Scientist: The target is an MmcQ/YjbR family DNA-binding protein: MSYEQVISKIVREEGVEHSTMMSTPCIRYKGQFMSMMFDRENALIIKVSADRVNELIAQGRGLEFNFTKKRFKEWVLIPLDYEADYESYIYEALEYAKTKA

The starting antibody Fv, with heavy (HC) and light (LC) chains each numbered sequentially, is: VH: QVQLVQSGAEVKKPGSSVKVSCKASGGSFTKGLFSWVRQAPGQGLEYLGWIWPYYGAAKYNEKFKGRVTITADKSTSTAYMELSSLRSEDTAVYYCARFIPETKETGKDEFYWGQGTMVTVSS VL: DVVMTQSPLSLPVTLGQPASISCRSSQSLLDSSGNNMLYWFQQRPGQSPRRLIYKASNRDSGVPDRFSGSGSGTDFTLKISRVEAEDVGVYYCMQLLTEEMTFGQGTKLEIK

A model of the two together, with the target as the first chain:
Amino acid sequence: MSYEQVISKIVREEGVEHSTMMSTPCIRYKGQFMSMMFDRENALIIKVSADRVNELIAQGRGLEFNFTKKRFKEWVLIPLDYEADYESYIYEALEYAKTKA
Amino acid sequence: QVQLVQSGAEVKKPGSSVKVSCKASGGSFTKGLFSWVRQAPGQGLEYLGWIWPYYGAAKYNEKFKGRVTITADKSTSTAYMELSSLRSEDTAVYYCARFIPETKETGKDEFYWGQGTMVTVSS
Amino acid sequence: DVVMTQSPLSLPVTLGQPASISCRSSQSLLDSSGNNMLYWFQQRPGQSPRRLIYKASNRDSGVPDRFSGSGSGTDFTLKISRVEAEDVGVYYCMQLLTEEMTFGQGTKLEIK
């Protein structure tokens, strides 16, 4: 599913809401950042545990988010090539956000 | 059908560098990883590093960090490995390999090997 | 670093008999999704390696069903139910849990 298709579905989940991150549309679970499209790299950002980020990178599914001076160890970029799996990744981000709320 | 075709054998002098190419055909060049692995005569397989061509991000085996450079060219669907400051111990067959992780569409991960490139380092 | 240890390193087998190769890792190869990131490769004499088994137990396309993989966590086994002449070569286990591929030492399978 595309990001937009997944978002239209997942915002019906309890506590999931449309929001912004640095003026970019995103979704949050009870204020906790979940996901957004990173248009500059044509990739999905999800927030998951640092261990899960490292797994995704090791498997060639994701890349470290390293576009600022501060490293975001819980953010991972998922290329558009994996768009068929975006629904699964965004739901991983929801489950992770639930552990933080 | 994914295929990996490597550049031809090379004979090099100690202290020089070698750059081996690996041209991919079939499938998406930017999905997954390209890895470089070598095999000295009569020895096992030794990992050098990998690159994710989508981002151009590379990681290296610490043993080779500083001597190995791995790059990719999306426009030609080609990955490269360059090894500098060559020594006789670097004599080996150099393989590229490609790992494509499982997706919902494929239901399995995939792994492909190039044919290998013999690099001989001798005075 | 993950250390991968194979045994035996040399495996002479009579044609038609079973063969078994062990691979141990210094740490669990289970990822957070429950997959064992352990792979088996065959390298016939003079050829590039080819994958036999992915994620510990799944046969790759075109691999004969006499090959099977089993195990979980740190202990894995490759089995050949009936060895054929074409099975001569070196067998490697490899892990992909970490960023660095790590191979076992290899097991040389020969016909007695």
């Amino acid at each position: 599913m595309s990001y937009e298709q997944v978002i239209s579905k997942i915002v019906r989940e309890e506590g999931v809401e449309h929001s912004t991150m640095m003026s970019t549309p995103c979704i949050r679970y009870k204020g906790q950042f979940m996901s957004m499209m990173f248009d500059r790299e044509n990739a999905l950002i999800i927030k998951v545990s640092a261990d899960r980020v490292n797994e995704l990178i090791a498997q060639g599914r994701g890349l470290e988010f390293n576009f600022t001076k501060k490293r975001f160890k819980e953010w991972v970029l998922i290329p558009l090539d994996y768009e068929a799996d975006y629904e699964s990744y965004i739901y991983e981000a929801l489950e992770y956000a639930k552990t933080k709320a | 059908q994914v295929q990996l075709v490597q550049s031809g054998a090379e004979v090099k002098k100690p202290g020089s560098s070698v750059k081996v190419s690996c041209k991919a055909s079939g499938g998406s060049f930017t999905k997954g990883l390209f890895s470089w692995v070598r095999q000295a005569p009569g020895q096992g397989l030794e990992y050098l590093g990998w690159i994710w061509p989508y981002y151009g991000a590379a990681k290296y085996n610490e043993k080779f960090k500083g001597r190995v450079t791995i790059t990719a060219d999306k426009s030609t669907s080609t990955a490269y490995m360059e090894l500098s400051s060559l020594r006789s111990e670097d004599t080996a067959v150099y393989y590229c390999a490609r790992f494509i992780p499982e997706t919902k569409e494929t239901g399995k991960d995939e792994f492909y090997w190039g044919q290998g490139t013999m690099v001989t380092v001798s005075s | 670093d993950v250390v991968m240890t194979q045994s035996p390193l040399s495996l002479p087998v009579t044609l038609g008999q079973p063969a078994s190769i062990s691979c141990r890792s210094s740490q669990s190869l289970l990822d957070s999704s429950g997959n064992n990131m352990l792979y088996w490769f065959q390298q016939r004499p003079g050829q590039s390696p080819r994958r036999l088994i992915y994620k510990a137990s799944n046969r790759d396309s075109g691999v004969p069903d006499r090959f099977s993989g089993s195990g979980s966590g740190t202990d894995f086994t490759l089995k050949i139910s009936r060895v054929e002449a074409e099975d001569v070569g070196v067998y490697y286990c490899m892990q992909l849990l970490t960023e660095e591929m790590t191979f076992g030492q290899g097991t040389k399978l020969e016909i007695k």

Everything said here about structures and binding outcomes comes from computational prediction rather than measurement.

Does HC P101Q cost us anything in binding to the target?

Colleague: Yes, predicted binding drops. In CDR-H3, HC P101 rests against target R61 and Y82. Glutamine yields no reliable pose, so I can only infer that the compact, rigid proline suits this spot. The starting design remains the current lead.

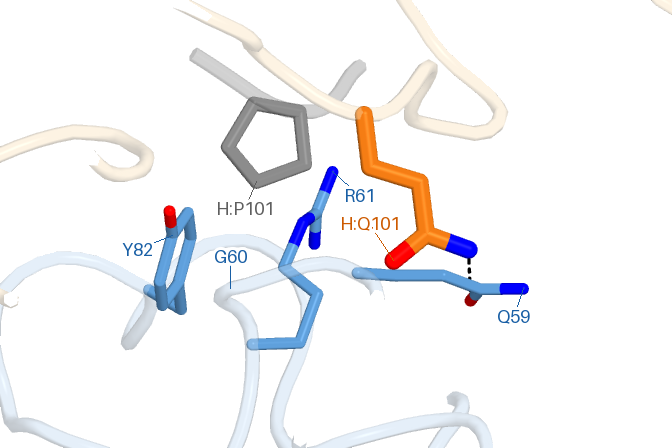
HC P101Q is shown near target Q59, G60, R61 and Y82, with the old side chain gray, the new one orange and target residues blue. Each close-up shows one of several predicted models, with close polar atoms joined by dashes; some don't hold up in repeat predictions, and the text doesn't count them.

Scientist: Can I order LC D31N without worrying about losing binding?

Colleague: No, binding is expected to fall. LC D31, in CDR-L1, hydrogen-bonds to target Q59 but lies near the similarly charged target E55. Asparagine would remove that repulsion, yet the variant cannot be placed with confidence, leaving the loss unexplained.

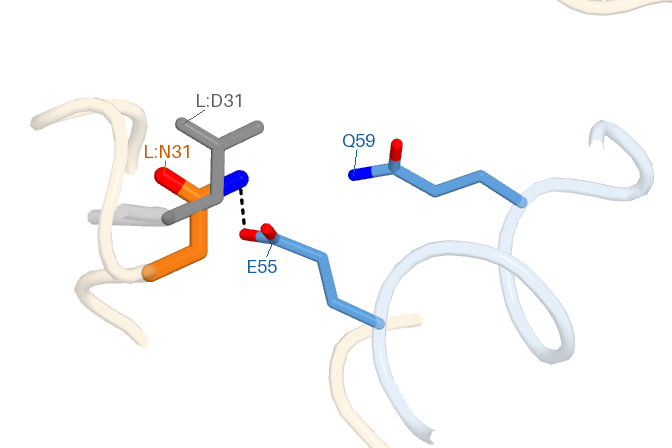
LC D31N is shown with target E55 and Q59.

Scientist: Verdict on HC P101W?

Colleague: Detrimental, as modelled. Proline's packing against target R61 and Y82 gives way to an uncertain pose. Both a polar and an aromatic replacement do worse, suggesting that proline's size or backbone constraint matters.

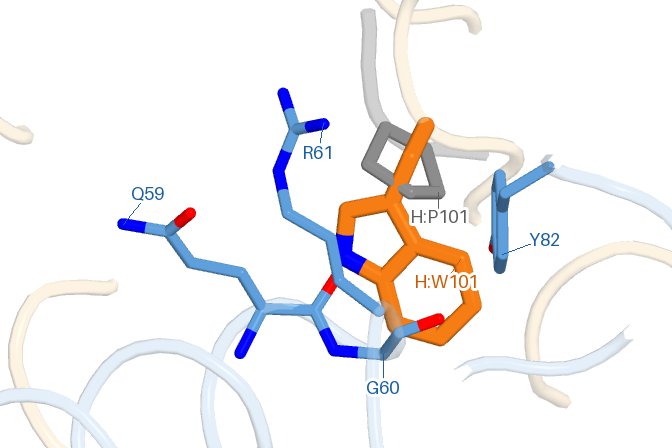
HC P101W is overlaid on the earlier design's pose beside target Q59, G60, R61 and Y82.

Scientist: Does the antibody bind the target better with LC S33K?

Colleague: Yes, it is predicted to. The CDR-L1 serine only grazes target R52, whereas lysine packs against target R52 and E92 and forms a salt bridge with the latter. That pairing and the longer reach probably outweigh repulsion from the arginine. This variant becomes the current lead.

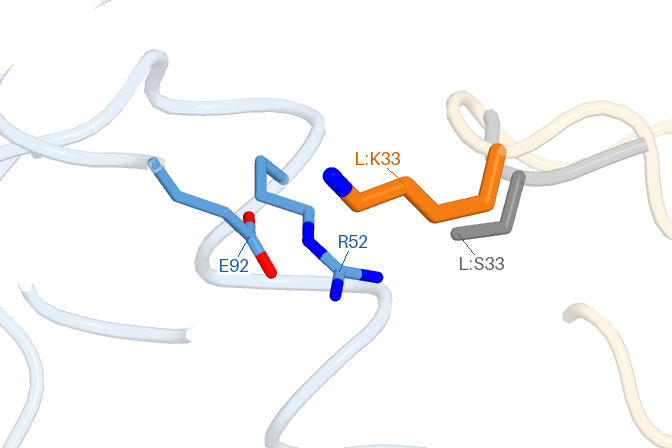
LC S33K is shown with target R52 and E92.

Scientist: Should LC S32D be considered a gain-of-binding variant?

Colleague: No, it loses a great deal of predicted binding. LC S32 hydrogen-bonds to target E55 through both backbone and side chain. No dependable pose emerges with aspartate, plausibly because it replaces a hydrogen-bond donor with a negative charge facing another.

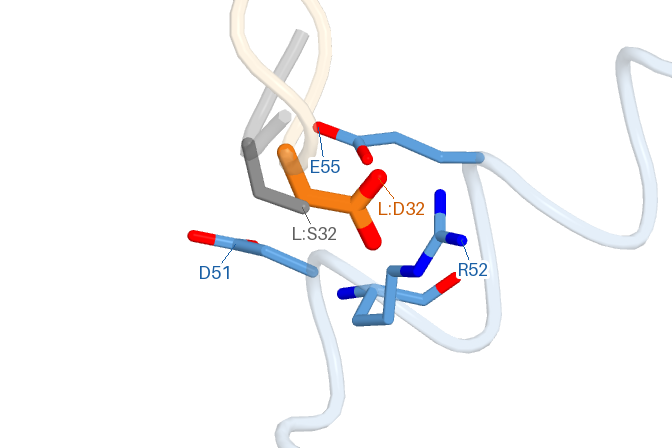
LC S32D is overlaid on the earlier design's pose beside target D51, R52 and E55.

Scientist: Does binding survive HC E102G intact?

Colleague: Yes, computed binding is about the same. This CDR-H3 residue hydrogen-bonds to target R61 through its backbone, which glycine also does. Elsewhere, HC T30 and K31 lose contacts while HC Y54 and Y55 gain hydrogen bonds. With no net benefit, the glutamate stays.

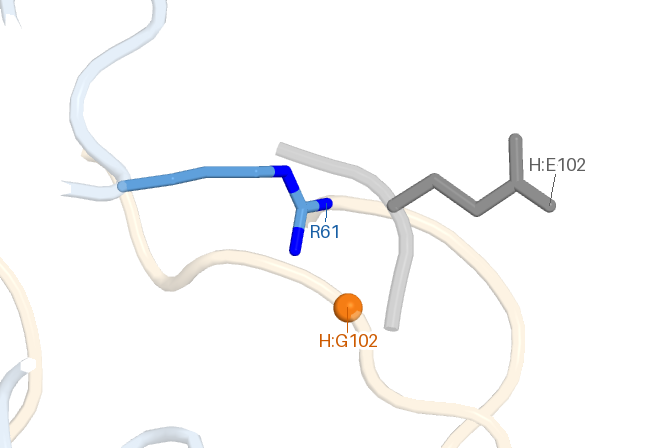
HC E102G is shown with target R61.

Scientist: Does LC T98E cost us any binding?

Colleague: Yes, the predicted loss is large. LC T98, in CDR-L3, only brushes target A58, and the glutamate variant has no trustworthy pose. The added charge or length may be hard to accommodate, but the contacts don't establish why.

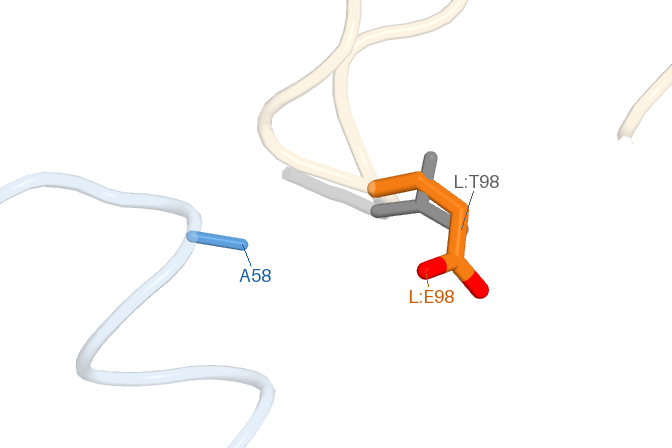
LC T98E is overlaid on the earlier design's pose beside target A58.

Scientist: Can I order HC Y55F without risking binding?

Colleague: Yes, binding is expected to improve greatly. The CDR-H2 tyrosine lies against target E41 and L63. Phenylalanine keeps those contacts and adds target A43, L77 and P79, so removing the hydroxyl seems to let the ring settle into a hydrophobic patch. Neighboring HC Y54 gains a hydrogen bond to the target L80 backbone and packing against target D81. The current lead now carries HC Y55F and LC S33K.

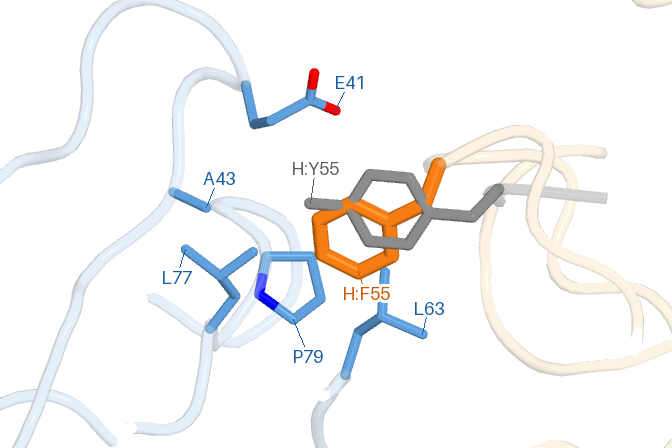
HC Y55F is shown with target E41, A43, L63, L77 and P79.

Scientist: What's the verdict on HC G32L?

Colleague: Strongly detrimental in the prediction. At this CDR-H1 position, glycine and leucine both just skim target Y82. However, HC Y54 loses its hydrogen bonds to the backbone of target N42 and L80, along with its contact with target P79. The extra bulk may displace the adjacent loop.

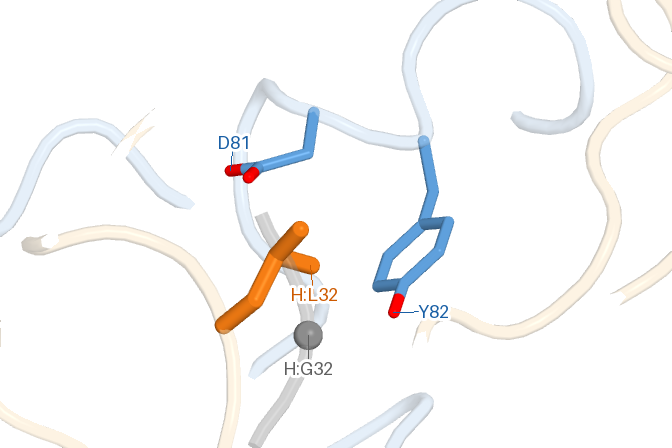
HC G32L is shown with target D81 and Y82.

Scientist: Is binding better with LC D31G?

Colleague: No, it is modelled as worse. In the current lead, the aspartate packs against target E55 and hydrogen-bonds to target Q59. Glycine loses that bond and hardly reaches the glutamate. Although LC L97 picks up contact with target E55, relieving the repulsion apparently doesn't repay losing the side chain.

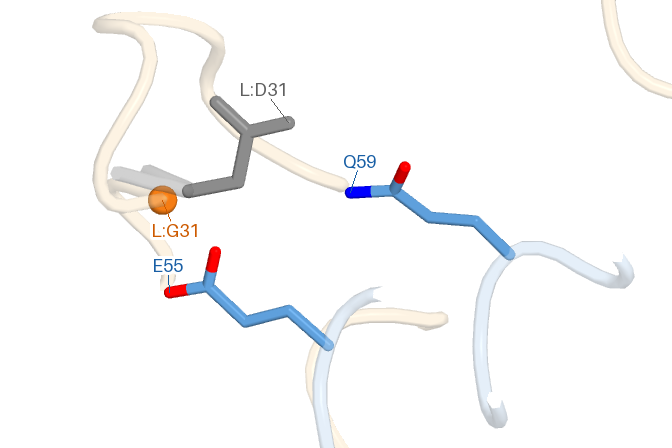
LC D31G is shown with target E55 and Q59.

Scientist: Does LC E99R count as a gain-of-binding variant?

Colleague: No, the predicted effect is neutral. The CDR-L3 glutamate sits against target A58, while arginine contacts target I57 and forms a salt bridge with target E64. The bridge may only offset the cost of ordering and desolvating a long side chain. The mutation isn't kept.

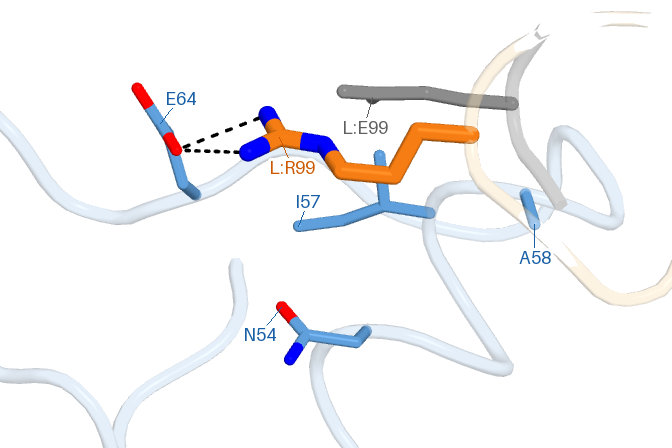
LC E99R is shown with target N54, I57, A58 and E64.

Scientist: Does binding survive LC D31N when it is made on the current lead?

Colleague: No, computed binding weakens. Asparagine retains the packing against target E55 but loses the hydrogen bond to target Q59, and HC W52 and P101 lose some packing too. Aspartate's carboxylate may be the better acceptor here, or may help position the loop.

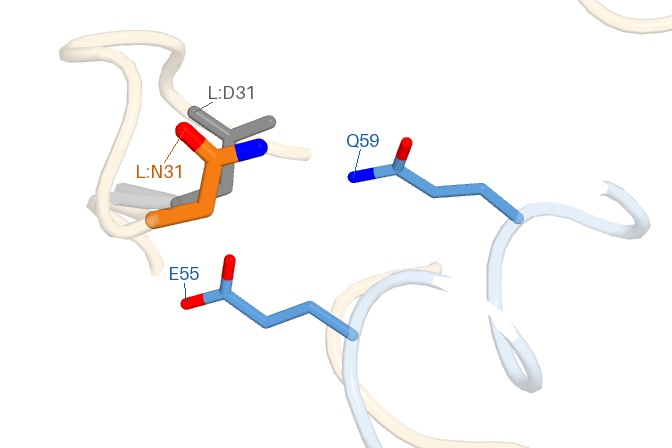
LC D31N is shown beside target E55 and Q59.

Scientist: Is there a binding cost to LC K33E?

Colleague: Yes, a loss is predicted. Glutamate forms salt bridges with target R52 and R61, but turns lysine's attraction to target E92 into repulsion. The HC E102 backbone also loses its hydrogen bond to target R61. The new bridges appear to be worth less than what they disturb.

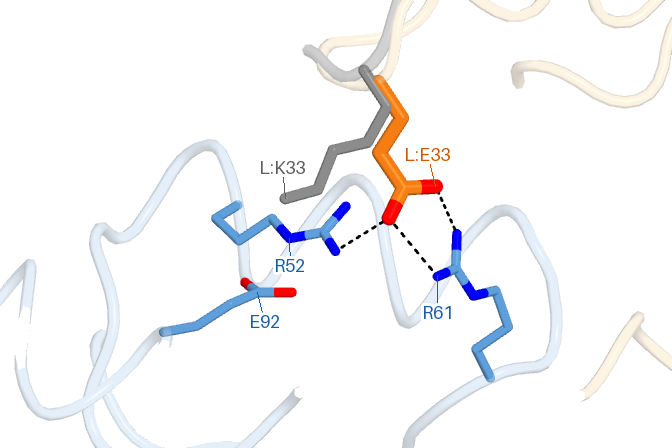
LC K33E is shown with target R52, R61 and E92.

Scientist: Could I order LC K33Y and count on keeping binding?

Colleague: No, binding is expected to drop sharply. Tyrosine packs against target R52 and E92, but offers the latter a hydrogen bond in place of lysine's salt bridge. HC W52 also loses contact with target Y82. Since serine, glutamate and tyrosine all trail lysine, positive charge probably matters here.

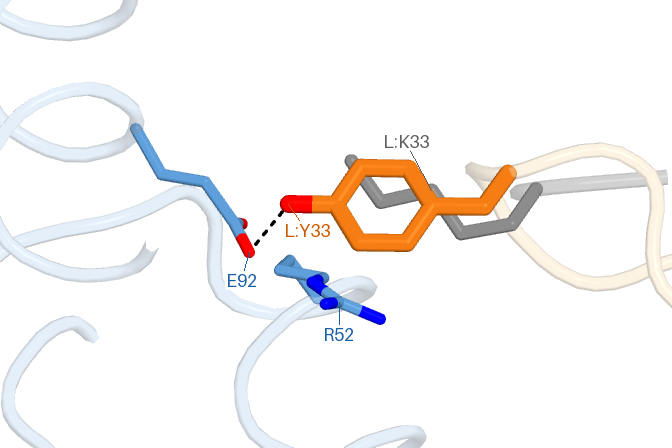
LC K33Y is shown with target R52 and E92.

Scientist: Verdict on HC W52N?

Colleague: Highly beneficial, by prediction. The CDR-H2 tryptophan covers target G60, R61, G62, P79 and Y82, whereas asparagine makes only glancing contact with target G60 and G62. HC L33 and P101 gain packing against target Q59, as does LC K33 against target E92. Some contacts disappear, including the hydrogen bond from LC D31 to target Q59, so that bond seems dispensable here.

Removing the bulky ring may let the surrounding loops seat better, though the contacts alone don't explain so large a gain. The mutation joins the current lead.

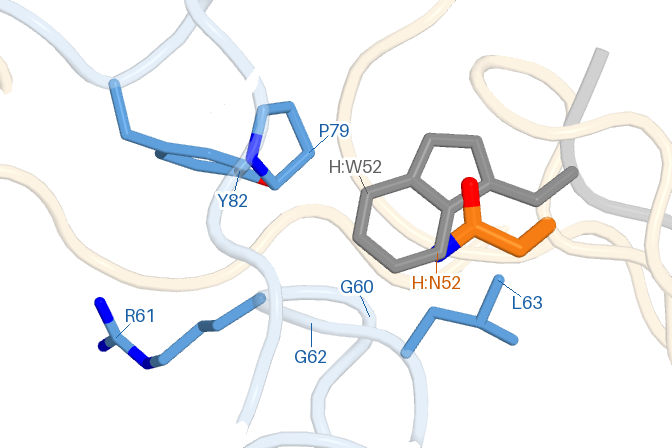
HC W52N is shown with target G60, R61, G62, L63, P79 and Y82.

Scientist: Does the antibody bind better with LC L97Y?

Colleague: No, about the same in the model. This CDR-L3 leucine lightly touches target N54, E55 and A58, and tyrosine only skims the last two. HC K59 gains a salt bridge with target E64, and LC D31 regains its bond to target Q59, while HC L33 loses contact with that glutamine. These shifts seem to balance, and leucine stays.

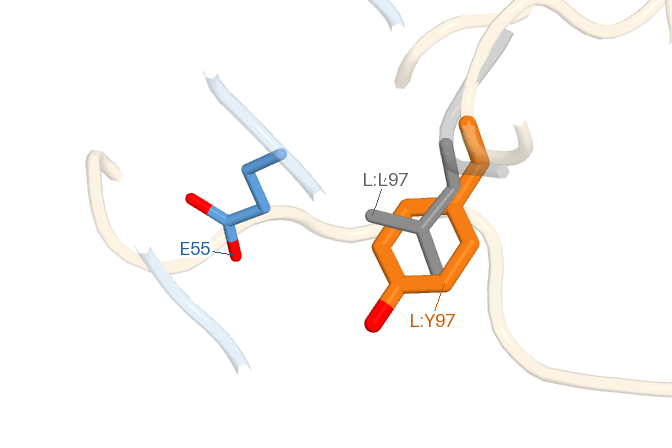
LC L97Y is shown with target E55.

Scientist: Should LC T98F be considered a gain-of-binding variant?

Colleague: No, predicted binding is essentially unchanged, so it isn't carried forward. Like threonine, phenylalanine scarcely meets target A58. Tolerance of this large ring suggests that glutamate's problem here is charge more than size.

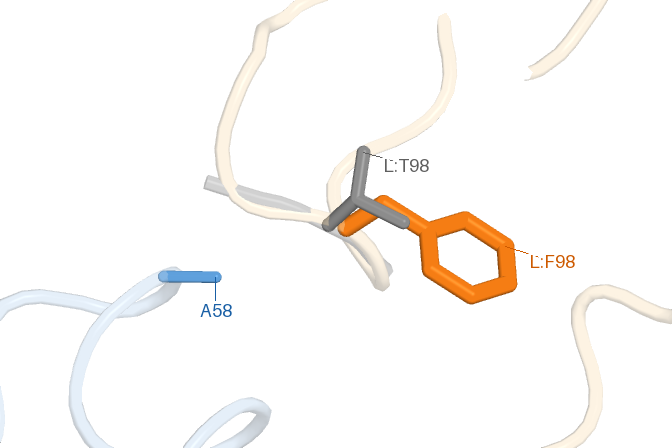
LC T98F is shown with target A58.

Scientist: Which design comes out best overall?

Colleague: The one combining LC S33K, HC Y55F and HC W52N, which has a confidently modelled interface and far better predicted binding than the start: VH: QVQLVQSGAEVKKPGSSVKVSCKASGGSFTKGLFSWVRQAPGQGLEYLGWINPYFGAAKYNEKFKGRVTITADKSTSTAYMELSSLRSEDTAVYYCARFIPETKETGKDEFYWGQGTMVTVSS VL: DVVMTQSPLSLPVTLGQPASISCRSSQSLLDSKGNNMLYWFQQRPGQSPRRLIYKASNRDSGVPDRFSGSGSGTDFTLKISRVEAEDVGVYYCMQLLTEEMTFGQGTKLEIK

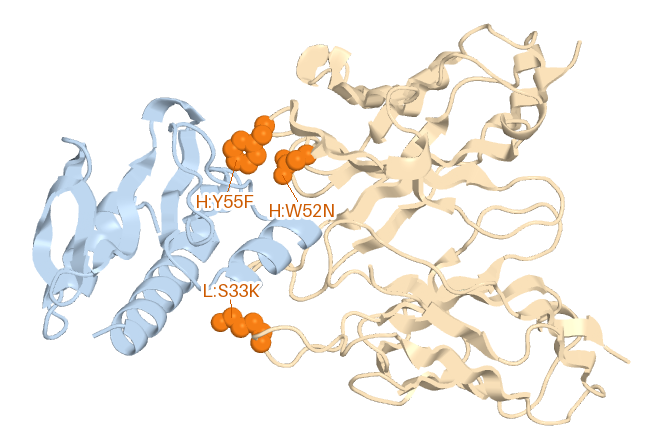
The final complex is shown with the target pale blue, the antibody pale orange and side chains that differ from the start as orange spheres.

Scientist: So what does this target want from a binder?

Colleague: On the heavy chain, the predictions favor a nonpolar ring at HC 55 against target A43, L63, L77 and P79, with HC Y54 hydrogen-bonding to the nearby target backbone. They prefer the smaller asparagine to tryptophan at HC 52, glycine at HC 32, and proline at HC 101 against target Q59, R61 and Y82.

On the light chain, they favor aspartate at LC 31, serine at LC 32 to hydrogen-bond with target E55, and lysine at LC 33 to pair with target E92. HC 102, LC 97 and LC 99 tolerate the replacements tried without benefit.

They argue against adding bulk at HC 32 or HC 101, neutralizing LC 31, and placing an acidic side chain at LC 32, LC 33 or LC 98.